# Edits to a minibinder against a bacterial dUTP diphosphatase

The starting design was an 87-residue minibinder, modelled against a bacterial dUTP diphosphatase.

Target: MPSKAYPGDLGFDLYASVDCEIPPSEQAAVGTGITVEMPEGWGGILKDRSSMALKRIYISAGVIDQGYRGEIKALLRNESQVTYKIRRGDKIAQMVPVQVTDWTVMETSGLKDTDRDANGFGSSGK

Starting design: GDDDDRRLVVRVYRDEEDGRPRLVVDIRLLAPGEDEDAPPFISLTFTRPAELSPPDLRFMYSFLRTFLTEAQADAVVEAVRAFVAAQ

Structure prediction before any mutation:
Amino acid sequence: MPSKAYPGDLGFDLYASVDCEIPPSEQAAVGTGITVEMPEGWGGILKDRSSMALKRIYISAGVIDQGYRGEIKALLRNESQVTYKIRRGDKIAQMVPVQVTDWTVMETSGLKDTDRDANGFGSSGK
Amino acid sequence: GDDDDRRLVVRVYRDEEDGRPRLVVDIRLLAPGEDEDAPPFISLTFTRPAELSPPDLRFMYSFLRTFLTEAQADAVVEAVRAFVAAQ
């Protein structure tokens, strides 16, 4: 039985749109047939499924950058000794939407506002 | 502004990319007086529209609930369902 999504769920399931096989020690980009364009300030992360990780099938790269407009593909690496077979409709990953904060790194020298000249604060540090 | 004043506009259509049919769901939240030509707030594309199955609809709903109210997400799913049924 498929489980329903709740508000606040961490992620949602992605399914393979194609059949494919991943030989031992290789990886494949497995398409999902889905493209998402999220609101400004949002991206995503793909997570391994624990059931696949138990079979030594892992996601190698799972960041969906803000502004990515391509098909979502799961990059799956087979670290096992047997070929891993994927059929269309198999659950292959979860996607977690992630809010990306726009912020500027600002360097605050000294953390004090009292040194307008060289001798005010500097004397305490000497 | 008041975010409650925005109206939901959903456009569902089919197109083609590289000879592959797609189902596109463009979702806009428009401020009063804002043009419907504004960029979508969210766009979802499915390259297997004939297989828009219960899992696809659950994906759409749960993903949309990250950004939309329950009523808004329901309205989008209903619009998609109606479009597909009319094919």

The binder's third strand ran along the target, with backbone hydrogen bonds from binder S43, T45 and the loop residue T47 to target E37, T35 and G33, respectively. Binder F41 and I42 lay against target P39, L44 against target V36, and F46 against target I34. From the binder's helix, P55 met target Y15, while F59, F63, T66 and F67 covered a hydrophobic patch made of target F12, I34, V36, M38, P39, W42 and P97.

All structures here, and every verdict on whether binding rose, fell or held, came from computation rather than measurement.

## F59->L

When introduced into this binder, F59->L was predicted to impair binding. The phenylalanine had touched target F12 and I34. Leucine kept F12 but exchanged I34 for D13, a charged residue and probably a poorer partner for a hydrocarbon side chain. F59 stayed.

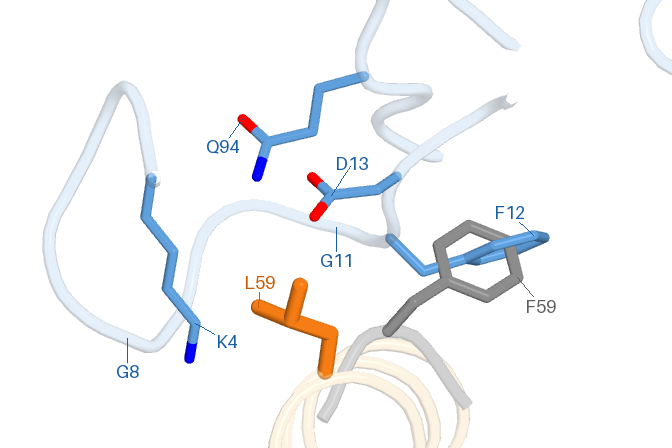
F59->L near target F12 and D13, with the old binder laid onto the new pose, the old side chain gray, the new one orange and target residues blue. Dashes in these pictures mark polar contacts in a single prediction; the description keeps to bonds found in a majority of the models.

## S43->A, R58->I and F67->Y

S43->A, R58->I and F67->Y yielded a binder expected to grip less firmly than the best design so far. A43 kept the backbone bond to target E37, I58 only grazed the target, and Y67 still met target P39 and W42. However, the binder moved, and its F63 lost target P97. No single edit could be blamed, and none was kept.

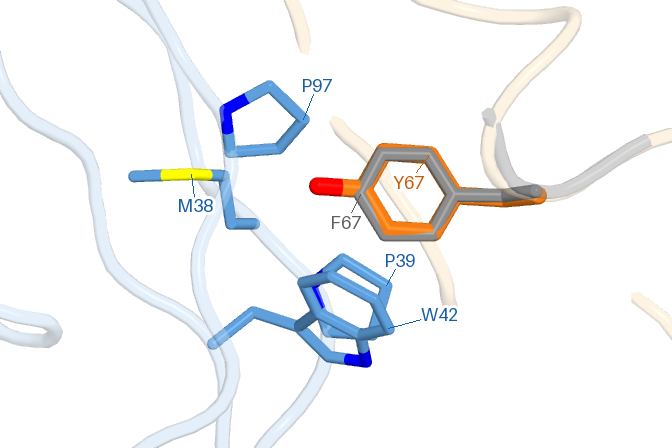
F67->Y near target M38, P39 and W42, with the old binder laid onto the new pose.

## R48->Q

Predicted affinity after R48->Q was about unchanged. This loop arginine had only brushed target T32, and glutamine was similarly marginal beside target S17 and R88, so there seemed little to lose or gain. R48 stayed.

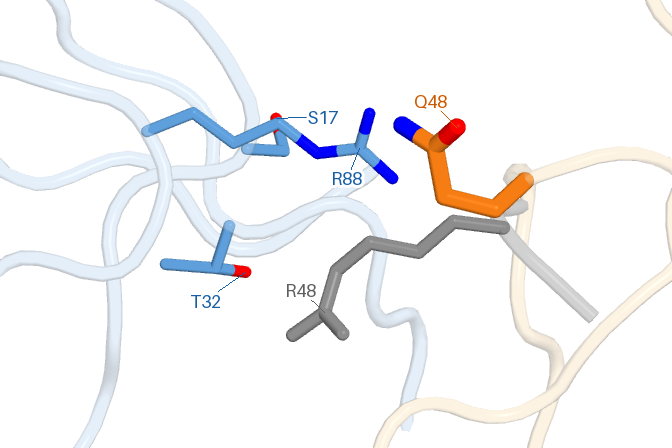
R48->Q near target S17, T32 and R88.

## F41->L, L44->I and T47->S

A mutant combining F41->L, L44->I and T47->S came out ahead of the best design so far in predicted binding. L41 still lay against target P39 and I44 against target V36, while S47 kept the hydrogen bonds to target G33. These unchanged contacts did not explain the gain or single out an edit. All three were carried forward.

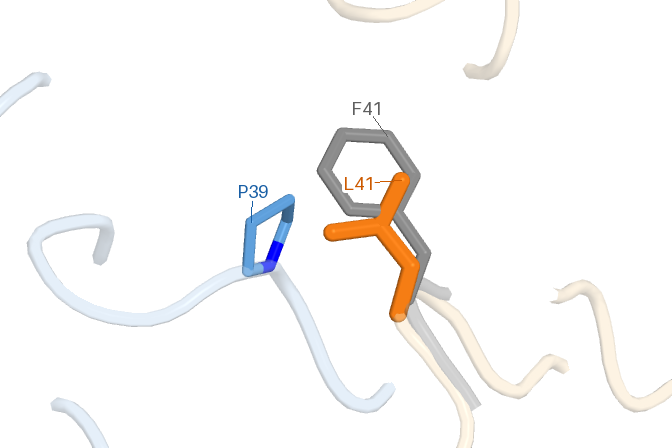
F41->L beside target P39.

## F63->N

Computed binding strength for F63->N was far lower than for the best design so far. The phenylalanine had rested against target V36, M38 and P97, and the mutant could not be placed reliably. A small polar amide was presumably a poor substitute in such hydrophobic surroundings. F63 stayed.

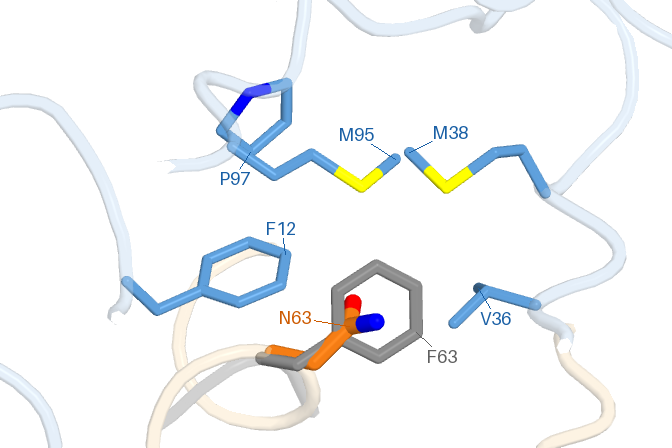
F63->N with target F12, V36, M38 and P97.

## L57->Y

With L57->Y, the binder was predicted to hold the target more firmly. Neither side chain at this helix position touched the target consistently, and binder I44 lost its close contact with target V36. The contacts offered no explanation, though an effect within the binder itself was possible. Y57 was carried forward.

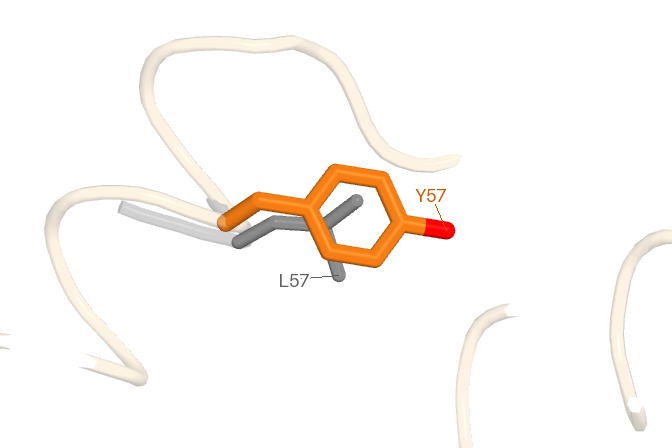
L57->Y, with no target residue close enough to draw.

## F67->L

Introducing F67->L severely impaired modelled binding. In the best design so far, the ring reached target M38, P39 and W42, whereas leucine missed M38. Binder I42 also lost target P39, and binder R48 lost a hydrogen bond to the backbone of target T32. The broad ring probably seated this end of the helix in a way leucine could not. F67 stayed.

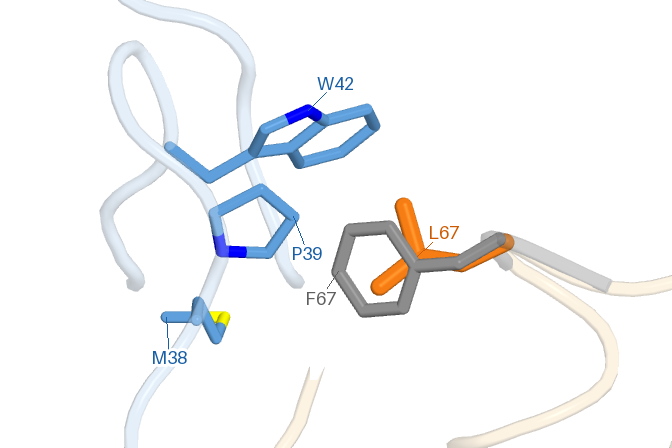
F67->L against target M38, P39 and W42.

## L41->M

L41->M yielded a binder expected to grip about as firmly as the best design so far. Methionine lay against target P39 just as leucine had, suggesting that either flexible hydrophobic side chain could serve. L41 stayed.

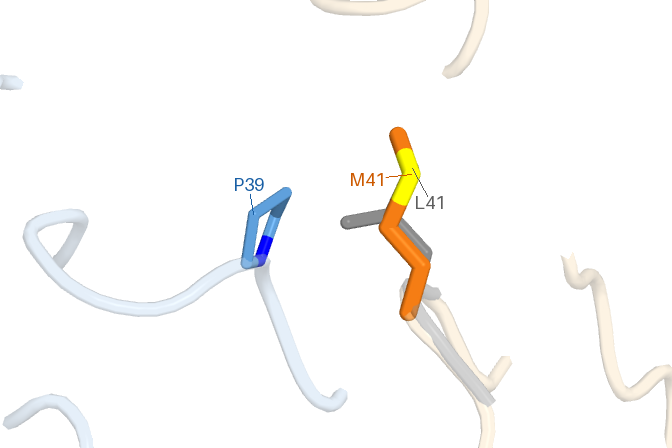
L41->M beside target P39.

## F46->I

Predicted affinity after F46->I was reduced. Both residues touched target I34, so no partner was lost. The smaller, branched isoleucine may have covered it less well than the flat ring. F46 stayed.

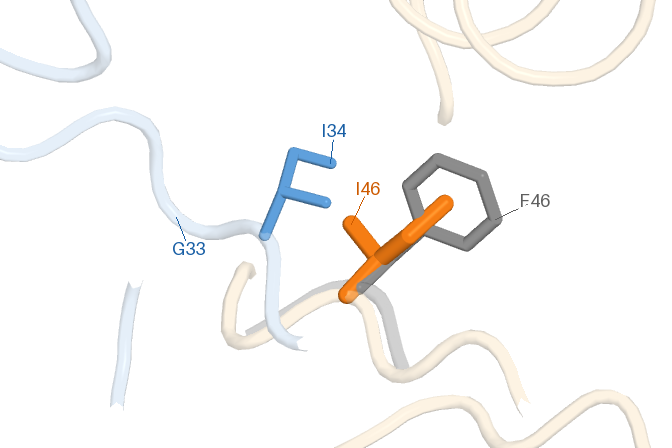
F46->I near target G33 and I34.

## I42->A

The I42->A mutant fell behind the best design so far in computed binding. Isoleucine had pressed against target P39, while alanine only skimmed target E37 and P39. Binder S47 regained a hydrogen bond to target G33 that had lapsed, but binder S43 lost its packing against target E37 and binder F67 lost target M38. A methyl group seemed too short to support this corner. I42 stayed.

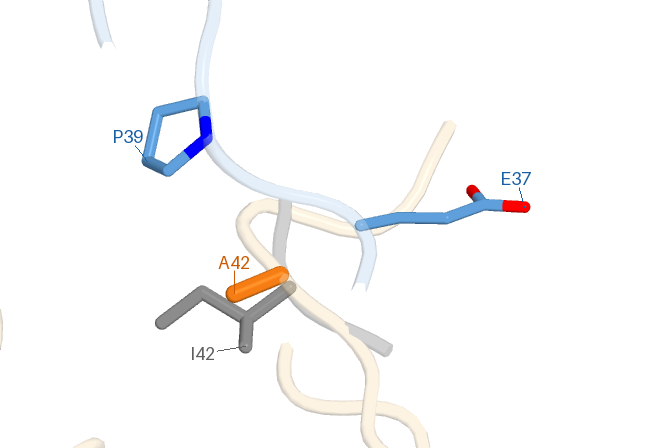
I42->A near target E37 and P39.

## F63->W

Binding strength for F63->W was predicted to be far below that of the best design so far. Tryptophan kept the phenylalanine's partners at this stage, target F12, V36 and M38, and added M95 and P97. The binder shifted, its I44 and R48 picking up target V36 and G33 while its F67 lost M38. The larger ring probably displaced the helix, so extra contacts did not mean a better fit. F63 stayed.

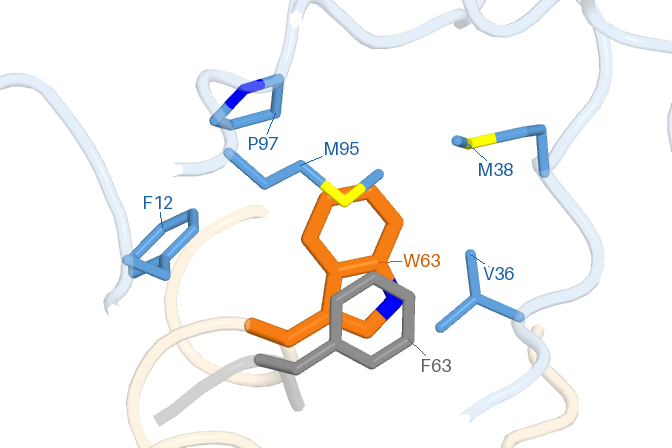
F63->W among target F12, V36, M38, M95 and P97.

## F59->V

With F59->V, the modelled binder held the target less firmly. By now the phenylalanine spanned target F12, L14, I34 and V36. Valine retained F12 and I34 and met Y15, but lost L14 and V36. Like leucine earlier, it seemed unable to cover the patch as the ring did. F59 stayed.

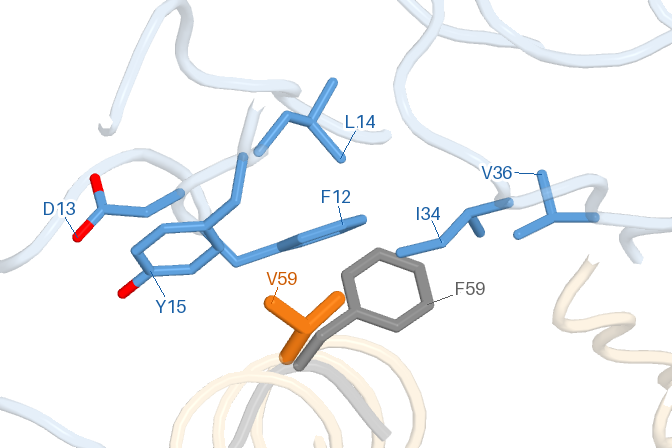
F59->V among target F12, L14, Y15, I34 and V36.

## L41->P, R58->L and F63->K

Introduced together, L41->P, R58->L and F63->K were predicted to impair binding greatly, and no dependable complex emerged. Binder R58 had only grazed target Y15. More plausible causes were lysine bringing a charge to target F12, V36 and M38, or proline distorting the binder's strand beside target P39, but the effects were inseparable. None was kept.

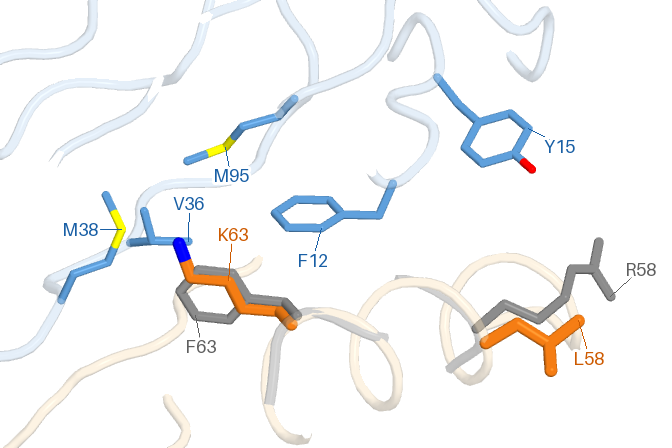
F63->K and R58->L near target F12, Y15, V36 and M38, with the mutant laid onto the earlier design's pose.

## I44->G, T45->H and T66->I

I44->G, T45->H and T66->I yielded a binder expected to grip far less firmly, with an uncertain position on the target. Binder I44 had lightly touched target I34, T35 and V36, T45 had paired with the backbone of target T35, and T66 had met target W42 and P97. Glycine may have loosened the pairing strand, though either other edit could have contributed. All were dropped.

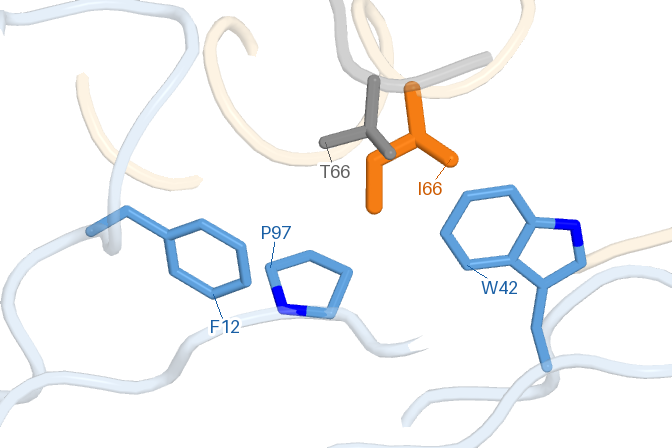
T66->I near target F12, W42 and P97, with the mutant laid onto the earlier design's pose.

## F46->M, F59->L and F63->M

Predicted affinity after F46->M, F59->L and F63->M was sharply reduced. M46 still met target I34, but L59 touched only target F12 and D13, and M63 only F12. Binder F67 lost target M38, and binder R48 lost its bond to target T32. Removing these rings apparently left much of the hydrophobic patch uncovered, consistent with the earlier setback for F59->L alone. None was kept.

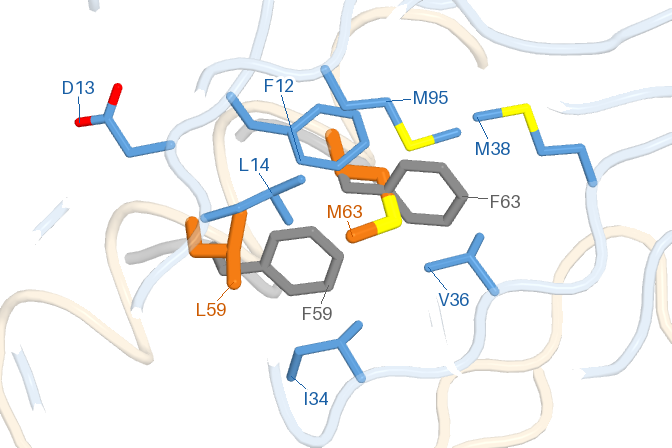
F59->L and F63->M near target F12, D13, I34, V36 and M38.

## M60->A

The M60->A mutant came out ahead of the best design so far in predicted binding. Neither residue made lasting contact with the target, but the binder's loop found new interactions. Binder E51 formed a salt bridge with target R88, S47 regained its hydrogen bond to target G33, and R48 switched from the backbone of target T32 to that of S17. The smaller helix residue may have let the loop settle differently. A60 was carried forward.

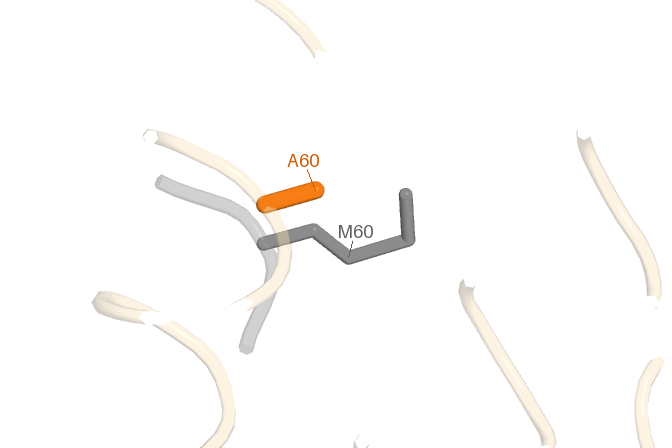
M60->A, with no target residue near enough to draw.

## I42->Q, E51->Y and P55->D

Computed binding strength with I42->Q, E51->Y and P55->D was far lower, and the complex could not be modelled with confidence. Tyrosine removed the charge that paired with target R88, while glutamine and aspartate replaced nonpolar residues facing target P39 and Y15. Any of these could have mattered, and all were dropped.

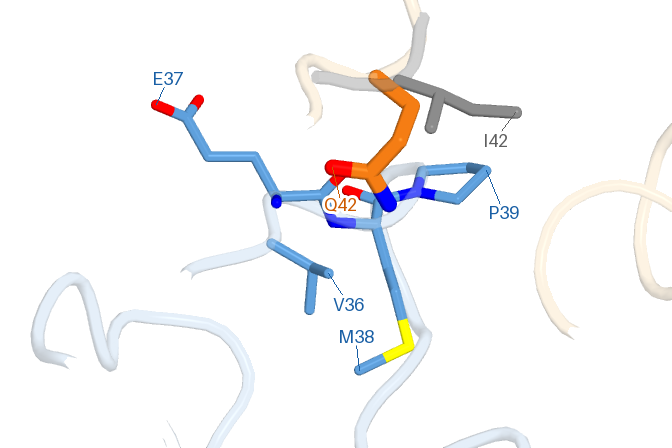
I42->Q near target E37, M38 and P39, with the mutant laid onto the earlier design's pose.

## I42->V, I44->S and R48->Q

With I42->V, I44->S and R48->Q, the binder was predicted to hold far less firmly and had no trustworthy placement. Valine shortened the side chain facing target P39, and serine removed hydrophobic bulk near target I34 and V36. R48->Q had been about neutral alone, but that was before the arginine bonded to target S17, so it could not be cleared. None was kept.

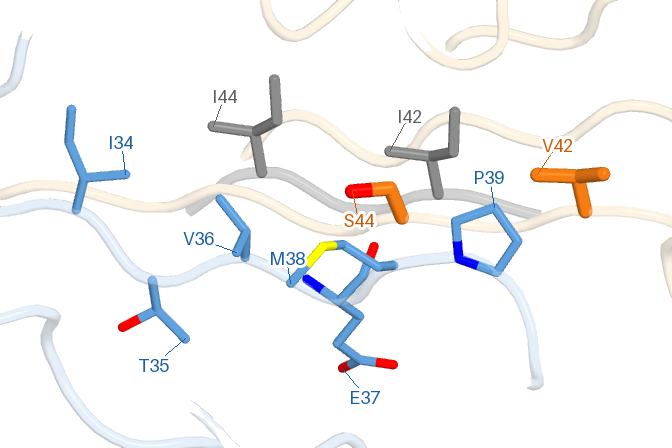
I44->S and I42->V along target I34 to P39, with the mutant laid onto the earlier design's pose.

## D56->H

When introduced into this binder, D56->H caused a large drop in predicted binding. The aspartate had only brushed target I34, and histidine made no persistent target contact. So small a change did not explain the loss, although the aspartate may have stabilized the start of the binder's helix. D56 stayed.

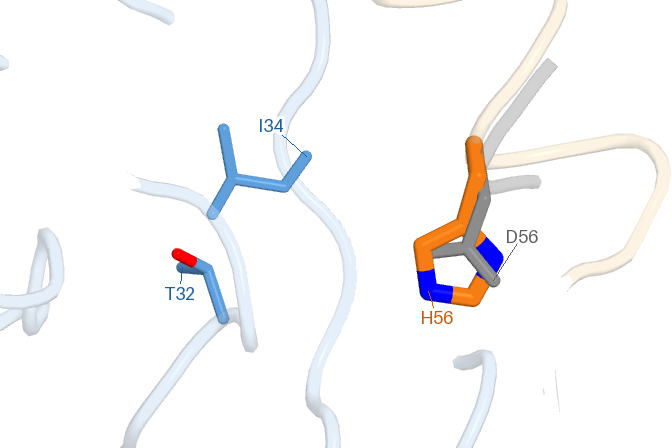
D56->H near target T32 and I34.

## The final design

The best design overall carried F41->L, L44->I, T47->S, L57->Y and M60->A. Its predicted binding was far better than the starting design's, and its interface was modelled with confidence.

Final design: GDDDDRRLVVRVYRDEEDGRPRLVVDIRLLAPGEDEDAPPLISITFSRPAELSPPDYRFAYSFLRTFLTEAQADAVVEAVRAFVAAQ

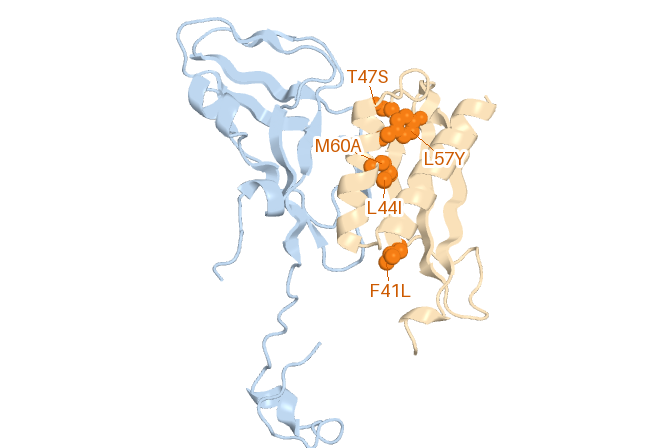
The final complex, with the target pale blue, the binder pale orange and side chains that differ from the start as orange spheres.

## What this target wants from a binder

The predictions favored a binder strand and loop paired through positions 43, 45 and 47 with the backbone of target E37, T35 and G33, beside a helix covering the hydrophobic patch. Phenylalanine was preferred at binder 59 (over target F12, L14, Y15, I34 and V36), 63 (over F12, V36 and M38), 67 (over M38, P39 and W42) and 46 (over I34). Smaller replacements fared worse at each, as did the larger tryptophan at 63.

Beside target P39, the models favored isoleucine over alanine at binder 42 and accepted leucine or methionine at 41. Binder E51 complemented target R88, though its contribution was never isolated. Tyrosine at binder 57, alanine at 60 and aspartate at 56 were favored despite little or no direct contact.

The predictions argued against polar or charged side chains at binder 63 and, less certainly because the edits came in groups, against proline at 41 and glycine or serine at 44.